The target was a flavin reductase like domain-containing protein from Actinomycetota. Its binding site spanned helices, strands and loops, mixing nonpolar side chains with charged ones of both signs.

Target sequence: MIDPVLKRSLGQMIKGVEVVGAHHEGVSRAFCSHWVTQVSFEEPIVMSSVSPKHDTYPLMVASGQFSVSILAGDQVDVGQYFSYPGRKFRYIADEYLDELPGSRLPVVRNCIAWLRCEIFQQMTMVDHELLFARVVEVGPGRLKEPPLLYSSRLGWRITGDKAREPGTSVRDALLERLAAAGFDAGPDDDGDDA

The starting binder, a helical miniprotein of 86 residues: SNMTQPERLAAQRRNAAEILRVAKAQGVADDPDFVDDYELLLILIALVAKALAAGDDGAFKFLAAKARQLIGELKEDLGMPPSDDQ

The predicted pose of the binder on its target:
């Protein structure tokens, strides 16, 4: 049994909501994942951590590719639908999915954006497989919509208020504190690192 | 189980053939729910065979277990008795 404090603590990790889809030899499946993340800047690389128990997993492996559809905050119904393995619900999925030409990968209609990902490396991590993939195609959608977020403690969330008060700079305040303490930090590069 | 990996694959192939035979006898072989699951089962069995040929015991373990699960679900849908081992 996992320690309840550990489980609650891990449940505070906020995650994105993406639908991972795959297609192979006329069969398509998709599932809602909270365990997809970007892992590189120089190349657009994502990682999907997937349980081999998902119907989608064998299709990802067999085809060597998968789609990632980034859900918008108004798509909780889509996230909920693909969170259940849904043998009884699978054919309703046509209301939510488009099929890409060529690859036939399923992608979520009206999502923020979808990515076509080609697997180049796989690692077993206990009860999940880590699939590392290069993003080789993107379909932009509702890019300005706030993304759907999730944690097991908070449930489905969307972004709302900014964490920083308007008209303030945490960086400038920190530089003032350094100067007041007798340090000269000098100019600094304000890069965007993930 | 005392079954070797090739014996498990052969059993899974026999179970897949029996599932289709029963589905045809019941007139459900062309139902979309059945077709989708059965086609997935065929893909799974092909992957199990590929893992066996490559000597990839880890992949065999996961893929064969998923195929066993799907065989069981399809047999239950059709009212067939469960398989002993595969």
């Amino acid at each position: 049994m996992i320690d309840p404090v550990l489980k609650r603590s891990l449940g505070q990790m906020i995650k994105g909501v993406e639908v991972v889809g795959a297609h192979h030899e006329g069969v398509s499946r998709a599932f809602c994942s909270h365990w997809v993340t970007q892992v590189s800047f120089e190349e657009p690389i994502v990682m999907s951590s997937v349980s081999p128990k998902h119907d989608t997993y064998p299709l990802m492996v067999a085809s060597g590719q998968f789609s990632v559809s980034i859900l918008a905050g108004d798509q909780v119904d889509v996230g909920q639908y693909f969170s259940y393995p849904g043998r009884k619900f699978r054919y309703i999925a046509d209301e939510y999915l488009d099929e890409l030409p060529g690859s036939r990968l399923p992608v979520v209609r009206n999502c923020i954006a979808w990515l076509r990902c080609e697997i180049f490396q796989q690692m077993t991590m206990v009860d999940h497989e880590l699939l590392f993939a290069r993003v080789v195609e993107v379909g932009p959608g509702r890019l300005k919509e706030p993304p759907l977020l999730y944690s097991s403690r908070l449930g489905w969330r969307i972004t709302g208020d900014k964490a920083r008060e308007p008209g303030t700079s945490v960086r400038d305040a920190l530089l003032e504190r350094l100067a007041a303490a007798g340090f000269d930090a000098g100019p600094d590069d304000d890069g965007d690192d993930a | 189980s005392n079954m070797t990996q090739p014996e498990r694959l052969a059993a899974q192939r026999r179970n897949a053939a029996e599932i289709l035979r029963v589905a045809k006898a019941q007139g459900v072989a062309d139902d979309p729910d059945f077709v989708d699951d059965y086609e997935l089962l065929l893909i799974l069995i092909a992957l199990v065979a590929k893992a066996l040929a490559a000597g990839d015991d880890g992949a065999f373990k996961f893929l064969a277990a998923k195929a066993r699960q799907l065989i069981g679900e399809l047999k239950e849908d059709l009212g067939m008795p469960p398989s002993d081992d595969q």

Every structure and binding effect described here came from computation rather than measurement.

## Step 1: Asp77 to Leu

With Asp77 changed to Leu, the binder was predicted to bind far more weakly than the starting design. Asp77, on the binder's third helix, had formed a salt bridge with the target's Arg87. Leucine has no charge to offer, but the variant could not be placed reliably on the target, so the cause remained uncertain. The starting design stayed the current lead.

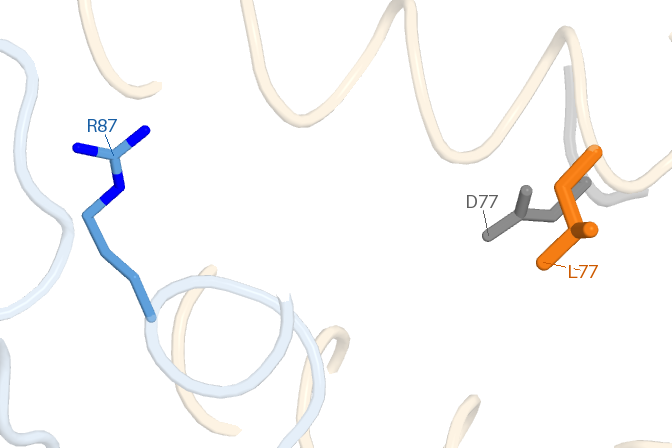
Asp77 to Leu beside the target's Arg87, with the old side chain gray, the new one orange and the target residue blue. Only one of the repeated predictions is pictured each time, with dashes for its possible hydrogen bonds; the text follows the consensus of the predictions, so the two can differ.

## Step 2: Asp33 to His, Phe62 to Arg

In the mutant combining Asp33 to His and Phe62 to Arg, predicted binding was greatly enhanced. On the binder's second helix, position 33 traded a backbone hydrogen bond with target Arg90 for packing against target Tyr91. On the third, Arg62 kept the phenylalanine's contact with target Pro52, adding a hydrogen bond to the target's Thr124 and a salt bridge to its Glu129.

Arginine plausibly suited this spot because its stem can pack while its tip pairs with an acid, though either edit could have driven the gain. Both were carried forward.

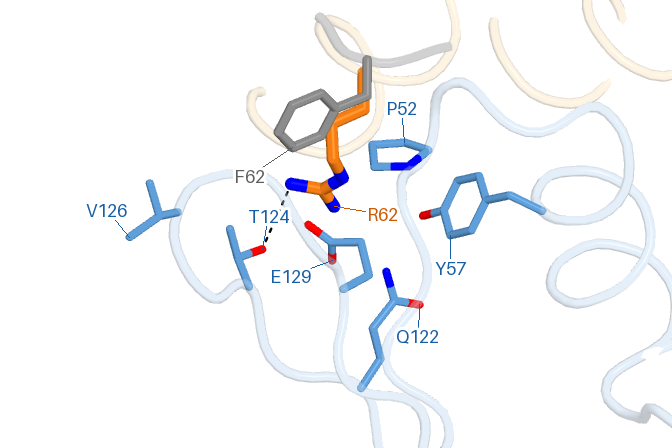
Phe62 to Arg among target residues including Pro52, Thr124 and Glu129.

## Step 3: Lys66 to Tyr, Asp77 to Gln

Grafting Lys66 to Tyr and Asp77 to Gln onto the current lead sharply loosened its modelled grip. Lys66, on the third helix, had lain against the target's Lys53 and Asp55, hydrogen bonding to the former's backbone and pairing with the latter's charge. Asp77 had paired with target Arg87. Both replacements were neutral, but with no trustworthy bound structure, the blame could not be divided. Neither was kept.

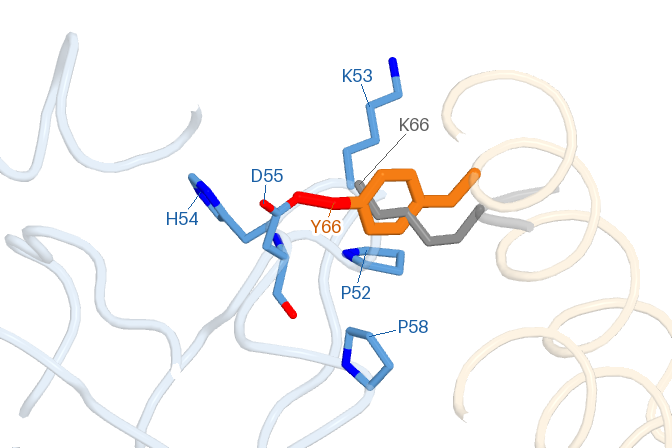
Lys66 to Tyr near the target's Pro52, Lys53, His54, Asp55 and Pro58.

## Step 4: Glu39 to Arg

After Glu39 to Arg, the computed affinity was higher. The second-helix glutamate had only grazed the target's Glu25 and Val27, whereas arginine settled against that valine. Better packing may have helped, as may removing a negative charge near a target acid. The edit joined the current lead.

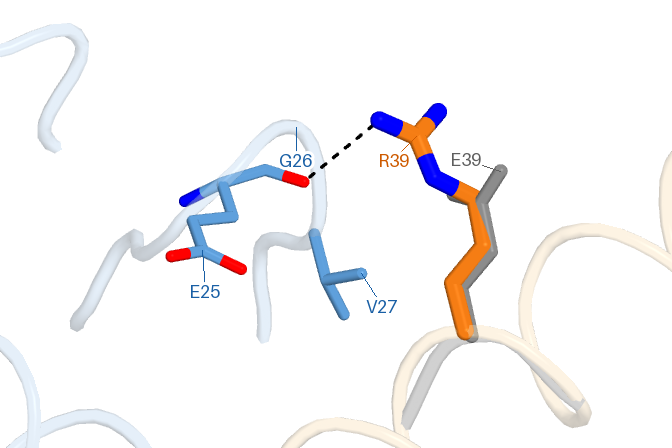
Glu39 to Arg beside the target's Glu25, Gly26 and Val27.

## Step 5: Asp36 to Leu, Asp37 to Phe, Arg62 to Trp

Predicted affinity after Asp36 to Leu, Asp37 to Phe and Arg62 to Trp was greatly reduced. Both second-helix aspartates had formed salt bridges with the target's Arg29 and Arg90, and Asp37 also with its Arg87. Binder Arg62 had paired with target Glu129. Hydrophobic replacements probably left these target charges poorly matched, although no dependable complex emerged to show it. The edits were dropped.

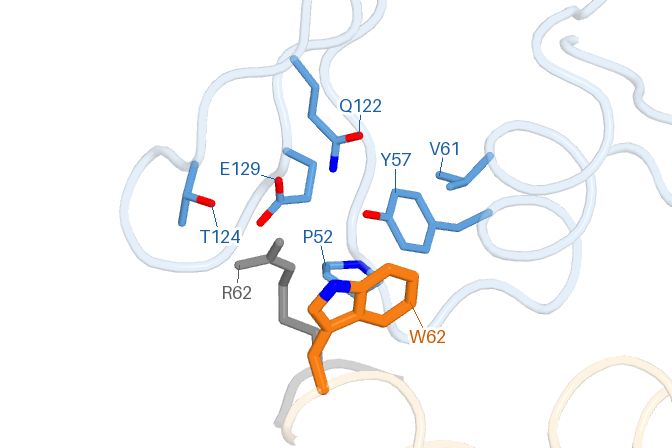
Arg62 to Trp among target residues including Pro52, Thr124 and Glu129.

## Step 6: Leu40 to Lys, Glu73 to Lys

Next to the current lead, the variant with Leu40 to Lys and Glu73 to Lys was expected to bind far worse. Leu40, on the second helix, had nestled against the target's Val27, Asp55 and Leu59, while Glu73, on the third, had paired with target Arg87. One lysine may have brought charge into a largely nonpolar contact, and the other may have repelled the arginine. The variant's placement was too uncertain to check either idea, and it was set aside.

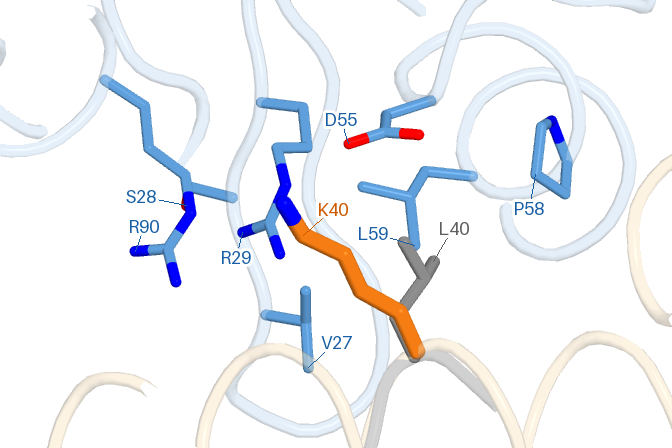
Leu40 to Lys, overlaid on the earlier design's pose, near target residues including Val27, Asp55 and Leu59.

## Step 7: Arg13 to Gln, Asp36 to Ser, Leu63 to Phe

A binder carrying Arg13 to Gln, Asp36 to Ser and Leu63 to Phe was predicted to bind more strongly than the current lead. Position 13, on the first helix, made no lasting target contact in either form. Ser36 replaced salt bridges to the target's Arg29 and Arg90 with a hydrogen bond to Arg29. On the third helix, Leu63 had merely brushed the target's Tyr57 and Pro58, while phenylalanine rested against both and against its Val61.

The larger ring may have covered that nonpolar patch better, though the edits' shares were not separated. Binder Leu40 lost its contact with target Val27. All three edits were carried forward.

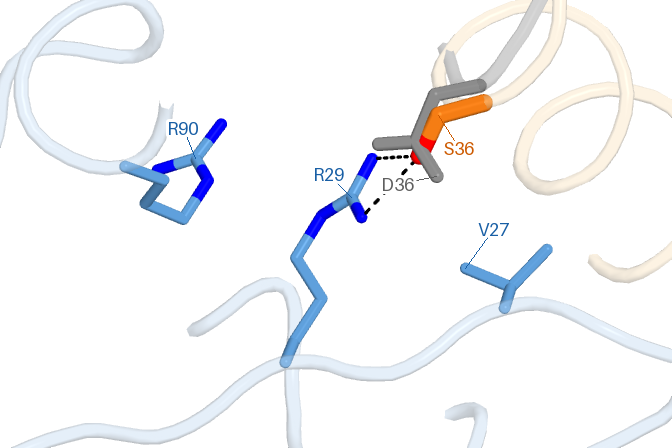
Asp36 to Ser with the target's Val27, Arg29 and Arg90.

## Step 8: Ser36 to Tyr, Leu40 to Phe, Asp77 to Glu

In the mutant with Ser36 to Tyr, Leu40 to Phe and Asp77 to Glu, modelled binding was greatly diminished. Tyr36 still hydrogen bonded to target Arg29 and now leaned on it and on target Arg90. Phe40 added the target's Val27, Arg29 and Pro58 to the leucine's contacts, while Glu77 let go of target Arg87.

Elsewhere, binder Asp37 lost its salbridge to target Arg29, and binder Arg62 its packing against target Glu129. The bulky rings may have won their contacts at the expense of the overall fit. The lead was unchanged.

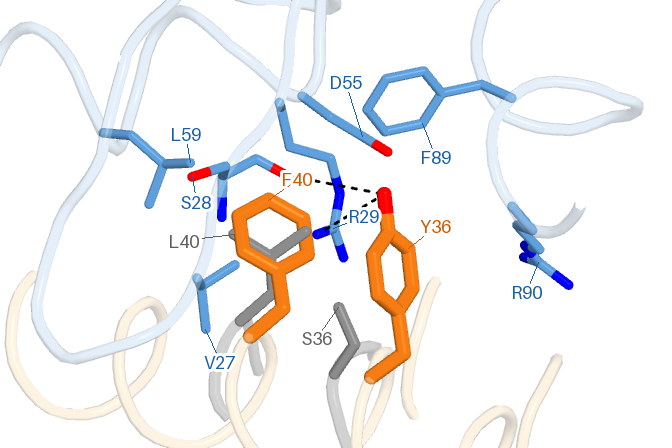
Leu40 to Phe and Ser36 to Tyr among target residues including Val27, Arg29, Leu59 and Arg90.

## Step 9: Leu47 to Ile

Putting Leu47 to Ile into the current lead loosened its predicted grip. The second-helix leucine had touched the target's Pro58 and Ala62, but isoleucine reached only the proline, and binder Asp37 stopped packing against target Arg87. Since these side chains differ in branching rather than size, shape probably mattered. Leucine stayed.

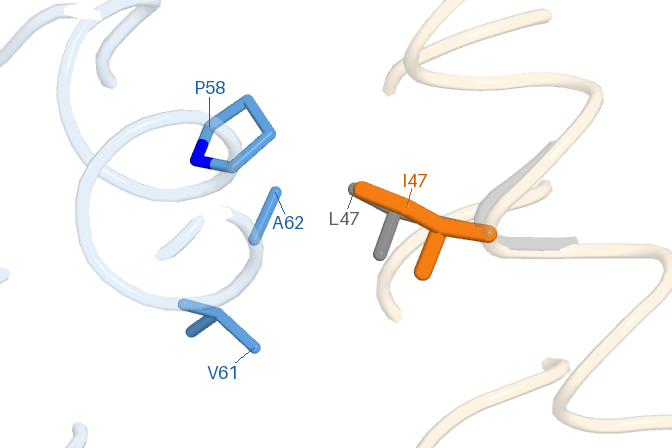
Leu47 to Ile facing the target's Pro58, Val61 and Ala62.

## Step 10: Leu47 to Tyr, Glu73 to Asn

After Leu47 to Tyr and Glu73 to Asn, the expected affinity was lower. Tyr47 held target Ala62 but lost target Pro58, and Asn73 lay against target Arg87 without the former salt bridge. Binder Asp37 also lost its packing with that arginine and its hydrogen bond to target Tyr91, while binder Ile43 parted from target Leu59. Poorer fit, lost charge or both could have been responsible, and neither edit was retained.

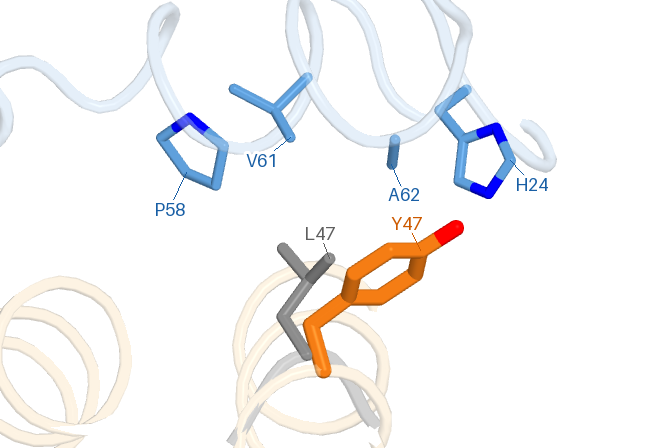
Leu47 to Tyr with the target's His24, Pro58, Val61 and Ala62.

## Step 11: Gln13 to Arg

Computed affinity after Gln13 to Arg was essentially unchanged. Neither side chain engaged the target consistently. Because this reversed one edit from step 7, it suggested that the gain there came from Ser36, Phe63 or both. The current lead kept Gln13.

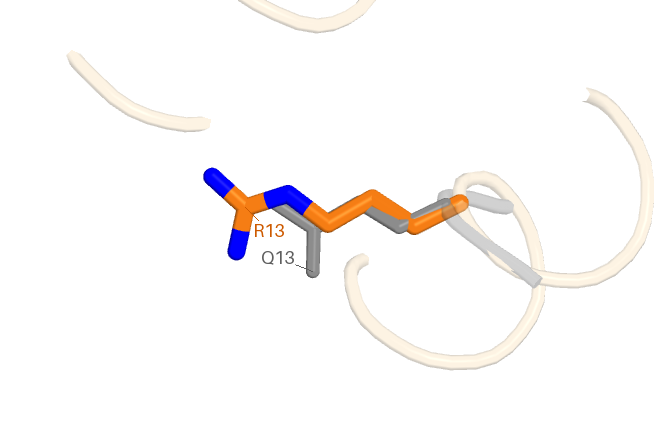
Gln13 to Arg, with no target residue near enough to draw.

## Step 12: Phe63 to Arg

Compared with the current lead, the Phe63 to Arg variant was predicted to bind worse. The ring had covered the target's Tyr57, Pro58 and Val61, whereas arginine only skimmed the tyrosine and valine, consistent with a patch that prefers a nonpolar partner. Binder Leu47 picked up target Val61, but the binder's Asp37 and Arg62 lost packing with the target's Arg87 and Glu129, respectively. Phe63 remained.

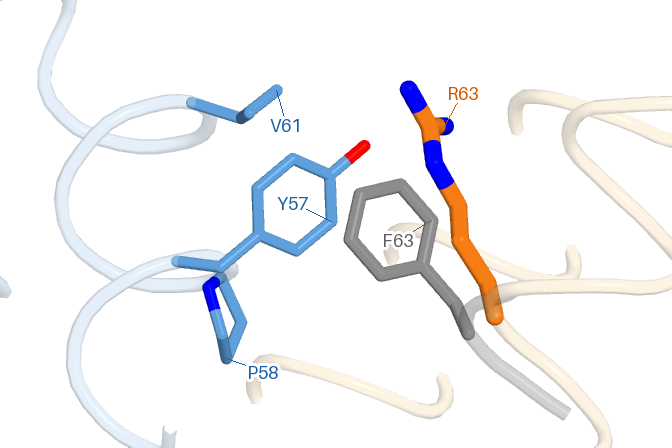
Phe63 to Arg beside the target's Tyr57, Pro58 and Val61.

## Step 13: Asp77 to Asn

With Asp77 changed to Asn, the binder was modelled as binding about as strongly as the current lead. Position 77 lost its salt bridge to target Arg87, and binder Asp37 lost its hold on that arginine and its hydrogen bond to target Tyr91. The contacts did not explain why this cost so little. The edit was not adopted.

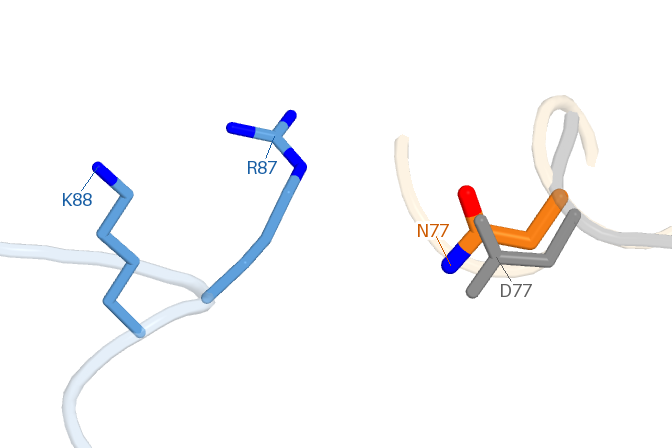
Asp77 to Asn near the target's Arg87 and Lys88.

## Step 14: Leu70 to Lys

In the Leu70 to Lys mutant, predicted binding was roughly preserved. The third-helix leucine had hardly reached target Arg87. Lysine formed a salt bridge with target Asp55 but also approached the positive target Arg90. Meanwhile, binder Asp37 came near the like-charged Asp55 and lost its packing with target Arg87 and hydrogen bond to target Tyr91. Gains and penalties may have cancelled, and the lead kept Leu70.

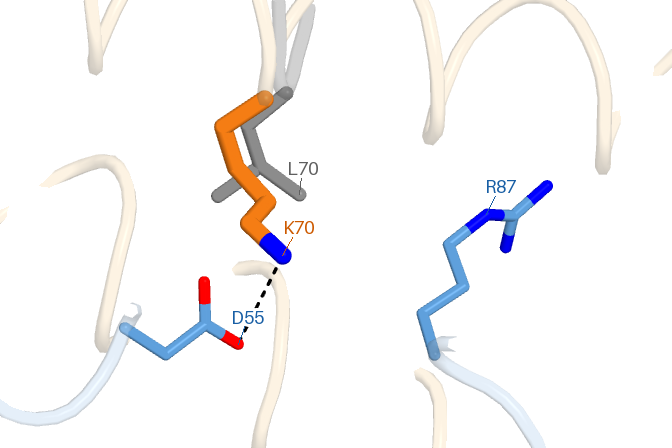
Leu70 to Lys with the target's Asp55 and Arg87.

## Step 15: Asp77 to Arg

Grafting Asp77 to Arg onto the current lead left its computed grip about the same. Arginine gave up the salt bridge to target Arg87 without finding another stable partner, and binder Asp37 lost its hydrogen bond to target Tyr91. Asp77 stayed, although its bridge appeared dispensable. Leucine's large penalty in step 1 may have reflected its hydrophobicity, or a starting interface less able to absorb a loss.

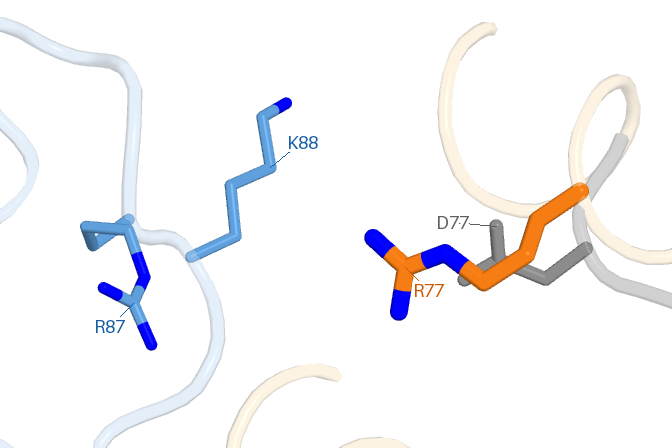
Asp77 to Arg near the target's Arg87 and Lys88.

## What the predictions favored

The best design overall came from step 7 and was predicted to bind far better than the start. It carried Arg13 to Gln, Asp33 to His, Asp36 to Ser, Glu39 to Arg, Phe62 to Arg and Leu63 to Phe.

Final sequence: SNMTQPERLAAQQRNAAEILRVAKAQGVADDPHFVSDYRLLLILIALVAKALAAGDDGAFKRFAAKARQLIGELKEDLGMPPSDDQ

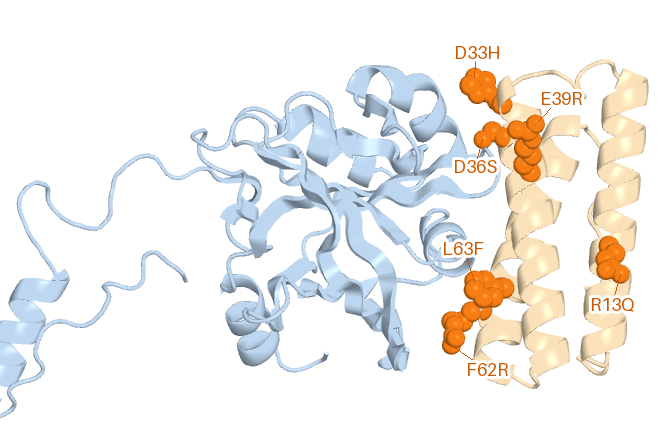
The final complex, with the target pale blue, the binder pale orange and side chains that differ from the start as orange spheres.

The predictions favored a closely fitted nonpolar face on the binder's second and third helices. Leu40, Ile43, Leu44 and Leu47 covered the area around the target's Pro58 and Leu59, and Phe63 laid an aromatic ring against its Tyr57, Pro58 and Val61.

Around that face, they favored complementary charges: binder acids at 37 and 73 for the target's arginines, and binder bases at 62 and 66 for its Glu129 and Asp55. Arginine beat glutamate at binder position 39. His33 and a small polar Ser36 belonged to improved designs but were never tested alone, while positions 13 and 77 tolerated other polar side chains.

The changes to avoid, by these predictions, were isoleucine at 47, arginine at 63 and, at least in the starting design, leucine at 77. Combined edits also cautioned against charge or bulk at 40, large rings at 36 and 47, and removing the matched charges at 37, 62, 66 and 73.